# Mutating an antibody Fv against excinuclease ABC subunit A

The target is a protein from Rheinheimera pacifica annotated as excinuclease ABC subunit A; the sequence used may be a single domain of it.

Target sequence: MNKKIMLVALSAALICGTAEARNDVLNLPLDKIIGTDKANQALHNVPVYFAGQSHPAISSNWGEVTTSRKTNAFGKSDEEACQWVLLSALKVLQEAAQQRGYDAVVNIRSNYQNKEFTSATEFQCGAGAIMAGVALKGDLVKF

The binder is an antibody Fv with this starting sequence: VH: EVQLQQSGPVLVKPGASVKISCKASGYTITSEDMHWVRQSNGKSLEWIGRIIVKYEVMSYKHNFKDKASLTVDKSSSTAYMELHSLTSEDSAVYYCARGDFDYWGQGTTLTVSS VL: QAVVTQESALTTSPGETVTLTCRSSTGAITSKDDVNWVQEKPDHLFTGLIAGTINRLPGVPARFSGSLIGDKAALTITGAQTEDEAIYFCALPIQGQWVFGGGTKLTVL

Predicted complex (target, then binder):
Amino acid sequence: MNKKIMLVALSAALICGTAEARNDVLNLPLDKIIGTDKANQALHNVPVYFAGQSHPAISSNWGEVTTSRKTNAFGKSDEEACQWVLLSALKVLQEAAQQRGYDAVVNIRSNYQNKEFTSATEFQCGAGAIMAGVALKGDLVKF
Amino acid sequence: EVQLQQSGPVLVKPGASVKISCKASGYTITSEDMHWVRQSNGKSLEWIGRIIVKYEVMSYKHNFKDKASLTVDKSSSTAYMELHSLTSEDSAVYYCARGDFDYWGQGTTLTVSS
Amino acid sequence: QAVVTQESALTTSPGETVTLTCRSSTGAITSKDDVNWVQEKPDHLFTGLIAGTINRLPGVPARFSGSLIGDKAALTITGAQTEDEAIYFCALPIQGQWVFGGGTKLTVL
Repeated sequence: MNKKIMLVALSAALICGTAEARNDVLNLPLDKIIGTDKANQALHNVPVYFAGQSHPAISSNWGEVTTSRKTNAFGKSDEEACQWVLLSALKVLQEAAQQRGYDAVVNIRSNYQNKEFTSATEFQCGAGAIMAGVALKGDLVKF
Repeated sequence: EVQLQQSGPVLVKPGASVKISCKASGYTITSEDMHWVRQSNGKSLEWIGRIIVKYEVMSYKHNFKDKASLTVDKSSSTAYMELHSLTSEDSAVYYCARGDFDYWGQGTTLTVSS
Repeated sequence: QAVVTQESALTTSPGETVTLTCRSSTGAITSKDDVNWVQEKPDHLFTGLIAGTINRLPGVPARFSGSLIGDKAALTITGAQTEDEAIYFCALPIQGQWVFGGGTKLTVL
């Protein structure tokens, strides 16, 4: 690699070092990741339901929980990085439900940077050159 | 044996933020939730929120969702609460408490005064 | 807005049985609820007594018991002692959020 590539890489790293200034808030489709083999391998066998999706009747509600997750986006498209961080966030919500002996996570909404986004078909992700982030809230329930 | 050691008293002006620490010893911090509670006027208790320490999953009282942020540093066995946009109405003693409210920190007095 | 109500003050004597109550404004407290009881002694010394409505926490004296009485949760001290003079709080989740009662000052004379 020559000096011109190294200088451009250092300039890109400095721009990426301020990549928290690049924070594109994307609305991404759930159906491109939820129900895929990739998601099924990454997630536990605990049902998850975004707000507006149908679920069984709730017999007990432990309460609303929130999480915020980030992942390395380097060398990934925004969509790929966002899909991985969504799965990471869903997984820890599933684990919180399992630890309590609860059956599911329902009423899931995006909460990126404390701004609620409610959709049955999309999630929000903050995408930068180096990092992608997803914040979720939802309820831990028994059916 | 089980101890929750909180950071010392804080005096700040309105609009400031503060971060209160709660260091756990005598147990594994990831084995229990950590609650945060405040006591105003030496009488009433208000639940602020909880962190499920193992998974870093949080829940908050509705009126504290934009006021408080709960975090943990597992490596130092320390839970934190950051309080934002402080007003004089936030002046209180703040406590961390373990999952069953069985063990409490000694309290952190927060005074917000112009 | 949910309110949890307790007696403001009760007086008892050593050796007597005293019962403190805990009521929710949102309805009856039932076996589906999770009621905790906490003791505050002078100089902000808080300790837990009861979790899960009936479960005495480790190290808590056997004279303390939790129960349901009618539509309320109850803390009973069977054979009160002078060191039981304290403020007692109940708390329970209501719609997934913990709500504390106003506390009962127990005097033991």

The site combines a stretch of strand, W62 to T67, with a helix face running from V92 to R100. The starting Fv meets it mainly through CDR-H2. All structures and outcomes here are computed, and none is measured.

Binder residues carry the prefix VH or VL, and residues without one belong to the target. Numbering is sequential along each chain and follows no antibody scheme. Each round mutates the parent, meaning the best design so far.

## Round 1: VH D33Y and VH Y55G

Problem: True or false: VH D33Y in CDR-H1, together with VH Y55G in CDR-H2, weakens predicted binding.

Solution: True, it becomes far weaker. In the parent, VH D33 forms a salt bridge with R100, and VH Y55 lies against E95 and Q99 on the helix. The variant has no reliable pose, so its contacts are unknown. Tyrosine lacks the charge for the salt bridge and glycine has no side chain to pack, so either loss could matter. The starting design remains the parent.

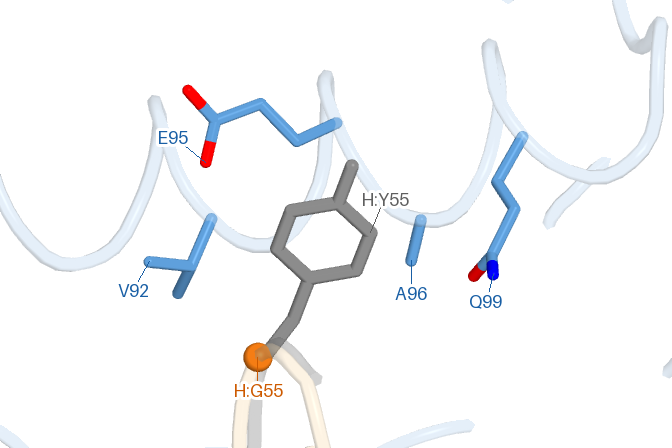
VH Y55G near target V92, E95, A96 and Q99, with the variant laid onto the parent's pose, the old side chain gray, the new residue orange and the target blue. These views use one predicted model apiece and draw its polar contacts as dashes; the discussion ignores those that don't recur across predictions.

## Round 2: VH Y55N

Problem: Say whether VH Y55N raises predicted binding.

Solution: It doesn't; it lowers it sharply, and the mutation is dropped. Asparagine is polar like the tyrosine hydroxyl, but it probably cannot replace the broad ring that rests on E95 and Q99. No dependable model of the complex emerges to confirm this.

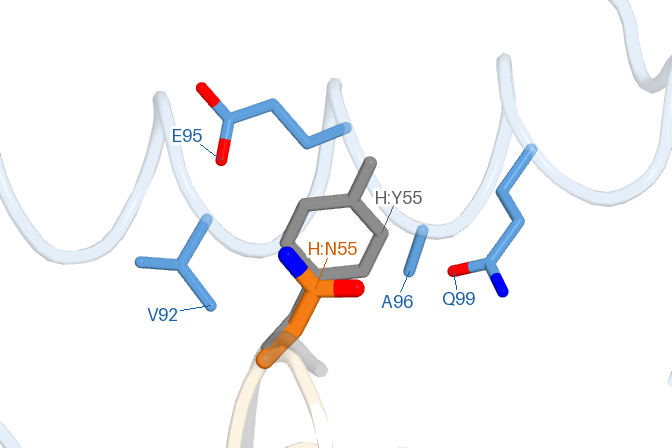
VH Y55N beside target V92, E95, A96 and Q99.

## Round 3: VH M58N

Problem: Does the VH M58N variant, changed in CDR-H2, outperform the parent in predicted binding?

Solution: No, it underperforms badly and is set aside. VH M58 makes a backbone-to-backbone hydrogen bond with T66 and also packs against it. The variant's placement is uncertain. Asparagine has the same backbone groups, so the likelier problem is its short, polar side chain, which may fail to support that pairing as methionine does.

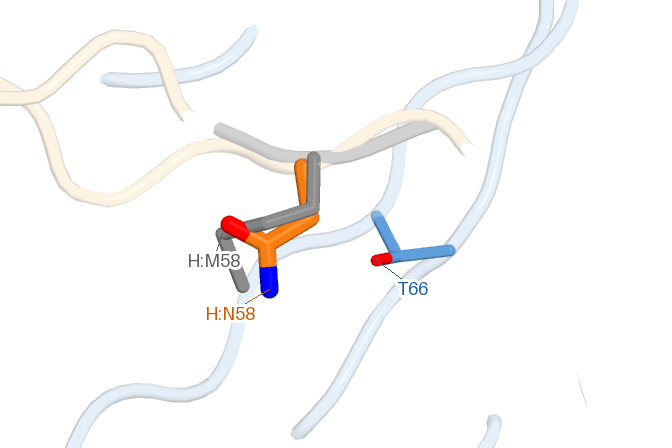
VH M58N beside target T66.

## Round 4: VH Y55G

Problem: True or false: VH Y55G alone makes the Fv a weaker predicted binder.

Solution: True, it becomes weaker, and the parent stays. The ring that covers E95 and Q99 is gone, and the Fv cannot be placed with confidence. The drop is smaller than in round 1, which suggests that VH D33Y adds a cost of its own there.

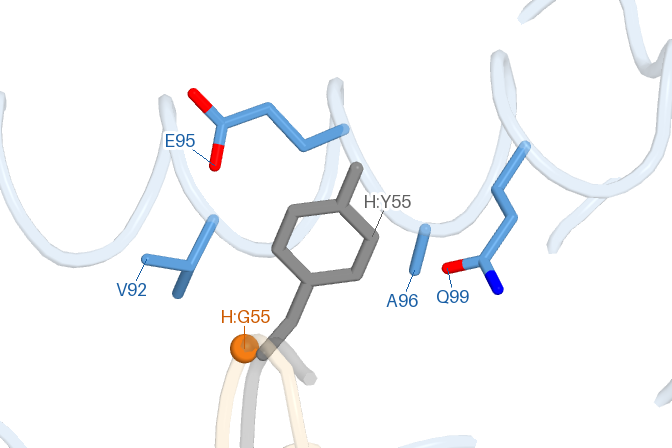
VH Y55G beside target V92, E95, A96 and Q99.

## Round 5: VH R50K and VH V57T

Problem: Say whether VH R50K and VH V57T, both in CDR-H2, together raise predicted binding.

Solution: They don't; they lower it greatly, and neither is kept. VH R50 lies against W62, while VH V57 nestles among V65, V92, L93 and A96, a hydrophobic patch between strand and helix. Lysine keeps the charge but lacks the flat guanidinium group that suits a tryptophan ring. Threonine keeps valine's shape but brings a hydroxyl to nonpolar surroundings. Either could be responsible, and the variant offers no trustworthy pose.

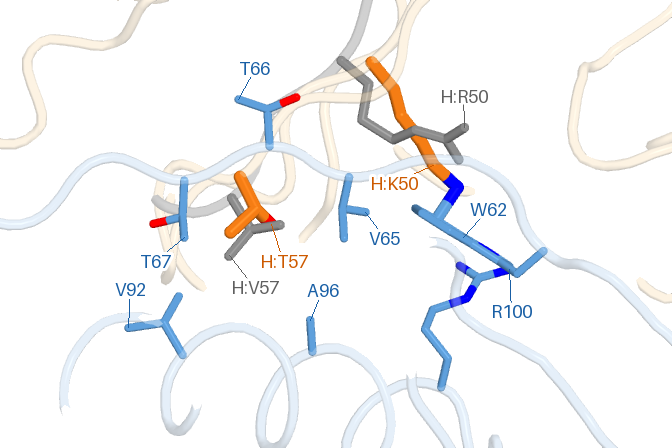
VH R50K and VH V57T among target W62, V65, T66, T67, V92, A96 and R100.

## Round 6: VH D33Y and VH E56H

Problem: Does the variant with VH D33Y and the CDR-H2 mutation VH E56H outperform the parent in predicted binding?

Solution: No, it falls far short, so the parent is unchanged. VH D33 pairs with R100, whereas VH E56 only grazes T66 and T67. The variant's contacts cannot be read with confidence. Loss of the salt bridge is a plausible cause, shared with round 1, but two acidic side chains go at once and their effects cannot be separated.

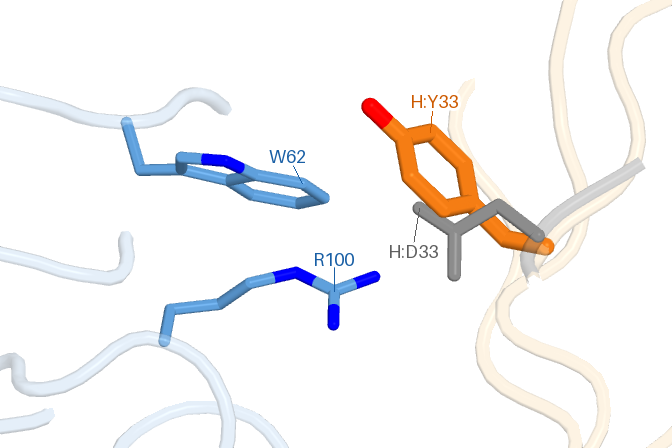
VH D33Y near target W62 and R100, with the variant laid onto the parent's pose.

## Round 7: VH Y55I

Problem: True or false: VH Y55I weakens predicted binding.

Solution: True, it becomes much weaker, and the tyrosine stays. Again no convincing pose is found. Isoleucine is hydrophobic but branched and shorter, so nonpolar character alone seems insufficient against E95 and Q99. A flat ring may fit better along those long side chains.

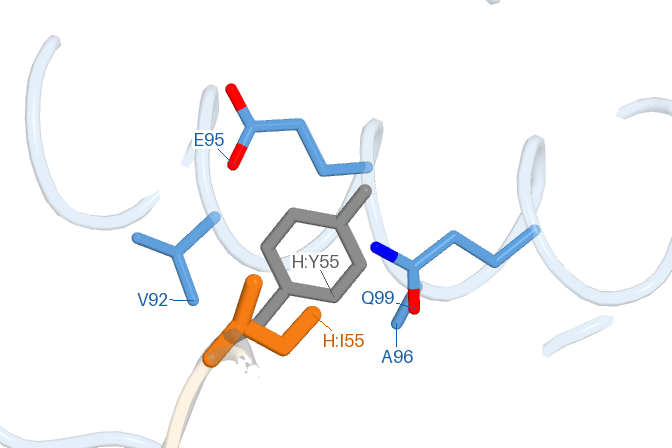
VH Y55I beside target V92, E95, A96 and Q99.

## Round 8: VH E32K and VL Q95R

Problem: Say whether VH E32K in CDR-H1, together with VL Q95R in CDR-L3, raises predicted binding.

Solution: It does, by a large margin, and this variant becomes the parent. VL Q95 has no lasting contact with the target, but VL R95 packs against N61, extending the interface along the strand. VH S59 also gains a hydrogen bond to the backbone of E64. VH residue 32 makes no consistent contact as glutamate or lysine.

Arginine's reach is an attractive explanation. However, neither mutation is tested alone, and the charge reversal at VH 32 could contribute indirectly.

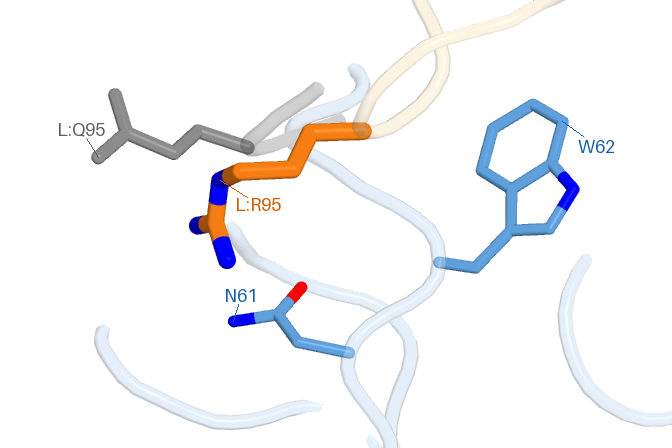
VL Q95R beside target N61 and W62.

## Round 9: VH I52M

Problem: Does the VH I52M variant, changed in CDR-H2, outperform the new parent in predicted binding?

Solution: Yes, it outperforms, and it takes over as the parent. In the round 8 design, VH I52 packs only against R100, whereas VH M52 reaches W62, A96 and R100. The longer, unbranched side chain probably fills the space between strand and helix better. Elsewhere, VH E56 gains a salt bridge with R69, and VH S59 loses its hydrogen bond to E64.

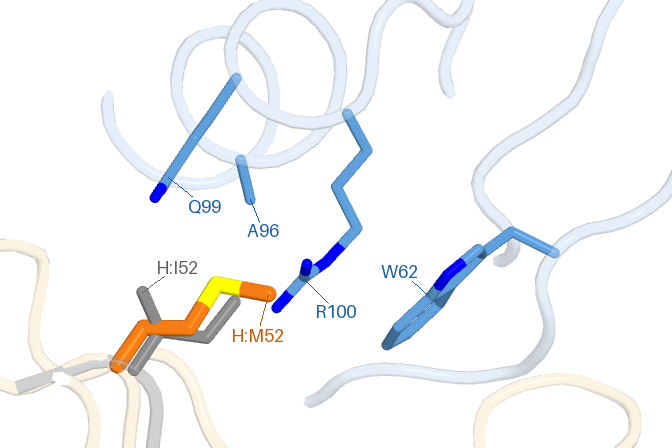
VH I52M among target W62, A96, Q99 and R100.

## Round 10: VH V53T

Problem: True or false: VH V53T in CDR-H2 makes the Fv a weaker predicted binder.

Solution: False; its binding barely shifts, and the parent is retained. Neither valine nor threonine keeps a contact with the target here. An added hydroxyl on a side chain of similar shape seems to matter little away from the interface.

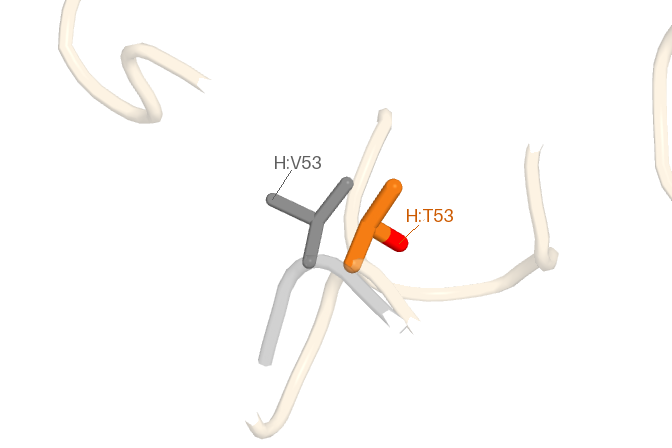
VH V53T, with no target residue close enough to be drawn.

## Round 11: VH E56V and VH V57Y

Problem: Say whether the neighbouring mutations VH E56V and VH V57Y raise predicted binding.

Solution: They don't; they lower it steeply and are discarded. In the parent, VH E56 has a backbone hydrogen bond to T67 and a salt bridge with R69, and VH V57 sits against V65, V92, L93 and A96. Valine cannot form the salt bridge, and tyrosine may be too bulky for the hydrophobic patch. With two mutations and no reliable pose, the cause stays open.

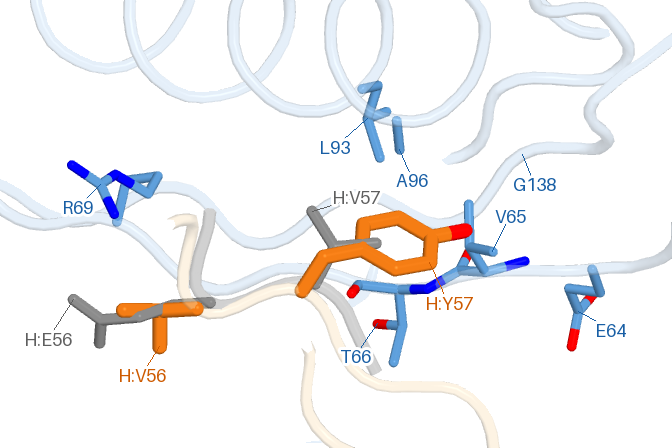
VH E56V and VH V57Y near target V65, T66, R69, L93 and A96, with the variant laid onto the parent's pose.

## Round 12: VH Y55R

Problem: Does the VH Y55R variant outperform the parent in predicted binding?

Solution: No, it underperforms by a wide margin and is not kept. Arginine could in principle pair with E95, but no credible pose supports that. Taken with glycine, asparagine and isoleucine, this suggests that the tyrosine's aromatic packing on E95 and Q99 is hard to replace, even with a complementary charge.

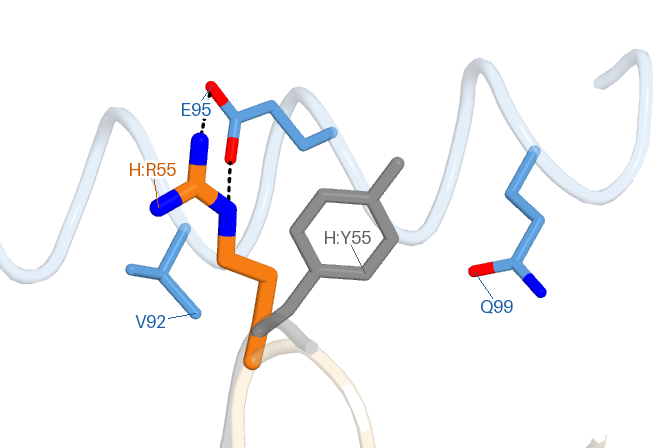
VH Y55R beside target V92, E95 and Q99.

## Round 13: VL P93E

Problem: True or false: VL P93E in CDR-L3 weakens predicted binding.

Solution: False, the Fv becomes a far stronger predicted binder, and this is the new parent. The contacts do not explain the gain. VL P93 has no persistent contact, and VL E93 only brushes W62. Meanwhile, VH M52 loses its packing on A96, and VH E56 loses its salt bridge with R69. Removing proline may let the loop settle differently, or the negative charge may help, but both ideas are conjecture.

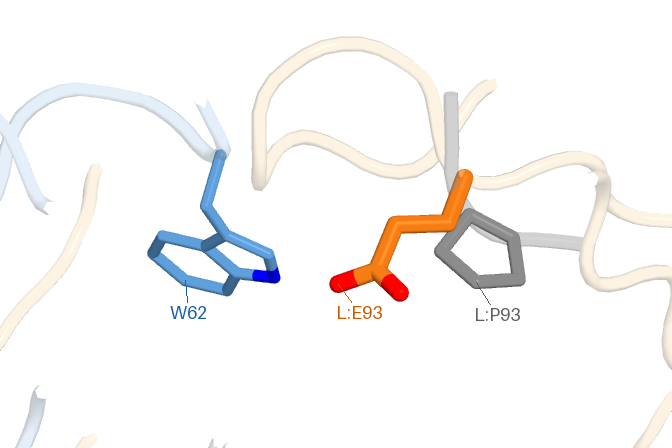
VL P93E beside target W62.

## Round 14: VL E93K

Problem: Say whether VL E93K raises predicted binding.

Solution: It doesn't; it lowers it, so the glutamate stays. Lysine skims W62 just as glutamate does. The variant even regains the VH M52 contact with A96 and the VH S59 hydrogen bond to the E64 backbone, so contacts again fail to explain the result. Since lysine also lacks proline's ring, loop freedom is unlikely to be the whole story in round 13. The position may prefer a negative charge.

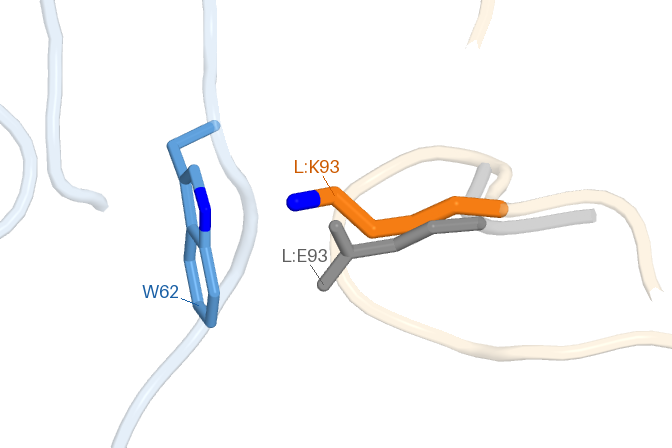
VL E93K beside target W62.

## Round 15: VH S59L

Problem: Does the VH S59L variant, changed in CDR-H2, outperform the parent in predicted binding?

Solution: No, it underperforms, and the serine is retained. VH S59 makes only glancing contact with W62 and E64. Leucine packs against W62, G63, E64 and V65, and VH M52 regains A96. The wider contact brings no benefit, perhaps because leucine crowds the strand or covers polar backbone groups that it cannot hydrogen bond with.

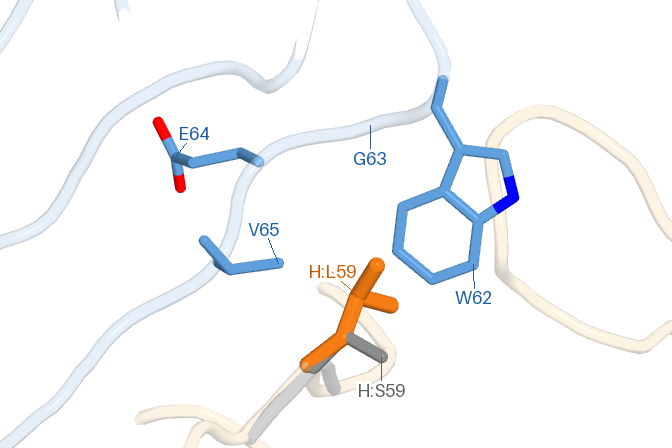
VH S59L against target W62, G63, E64 and V65.

## Round 16: VH D33E

Problem: True or false: VH D33E makes the Fv a weaker predicted binder.

Solution: False; its binding is about the same, and the parent stands. Glutamate forms a salt bridge with R100 just as aspartate does. The pairing appears to tolerate the extra length without gaining from it.

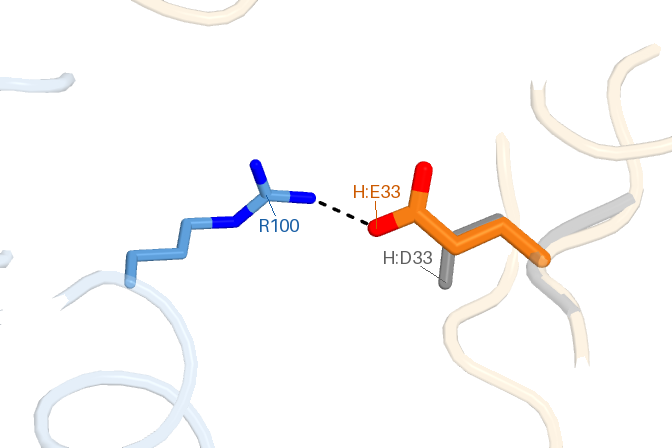
VH D33E beside target R100.

## What the target wants from a binder

The best design is the round 13 variant, carrying VH E32K, VH I52M, VL P93E and VL Q95R. It has a confidently modelled interface and is predicted to bind far better than the start.

Final sequence: VH: EVQLQQSGPVLVKPGASVKISCKASGYTITSKDMHWVRQSNGKSLEWIGRIMVKYEVMSYKHNFKDKASLTVDKSSSTAYMELHSLTSEDSAVYYCARGDFDYWGQGTTLTVSS VL: QAVVTQESALTTSPGETVTLTCRSSTGAITSKDDVNWVQEKPDHLFTGLIAGTINRLPGVPARFSGSLIGDKAALTITGAQTEDEAIYFCALEIRGQWVFGGGTKLTVL

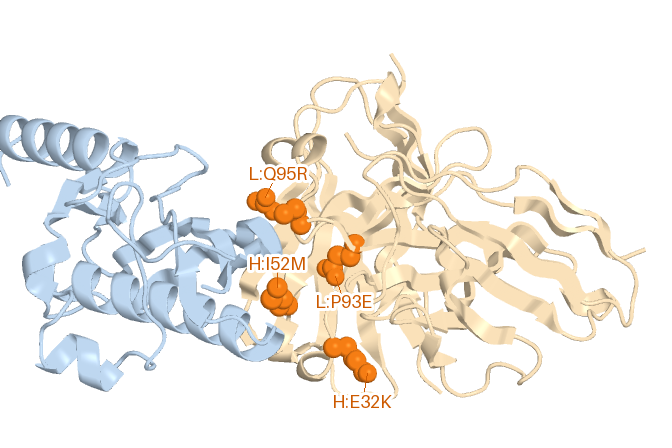
The whole final complex, with the target pale blue, the binder pale orange and the side chains that differ from the start as orange spheres.

On the helix side, the predictions favor tyrosine at VH 55 against E95 and Q99, and an acidic residue of either length at VH 33 facing R100. They favor methionine over isoleucine at VH 52, where it spans W62 and R100. A small hydrophobic side chain appears to suit VH 57, against V65, V92, L93 and A96, although its replacements are tested only alongside other mutations.

Along the strand, the modelled complex uses backbone hydrogen bonds from VH M58 to T66, VH E56 to T67 and VL G96 to W62. VH M58 and VH Y60 pack on T66, and VH R50 rests on W62. The predictions favor methionine at VH 58, the small serine at VH 59 and glutamate at VL 93. They also favor VL R95, which reaches N61, in combination with VH K32.

The predictions argue against replacing the VH 55 ring, and against asparagine at VH 58, leucine at VH 59 or lysine at VL 93. Removing the VH 33 acid, or making VH 57 polar or bulky, looks risky on the evidence of paired mutations. Added contacts alone are a poor guide, since they can accompany weaker predicted binding.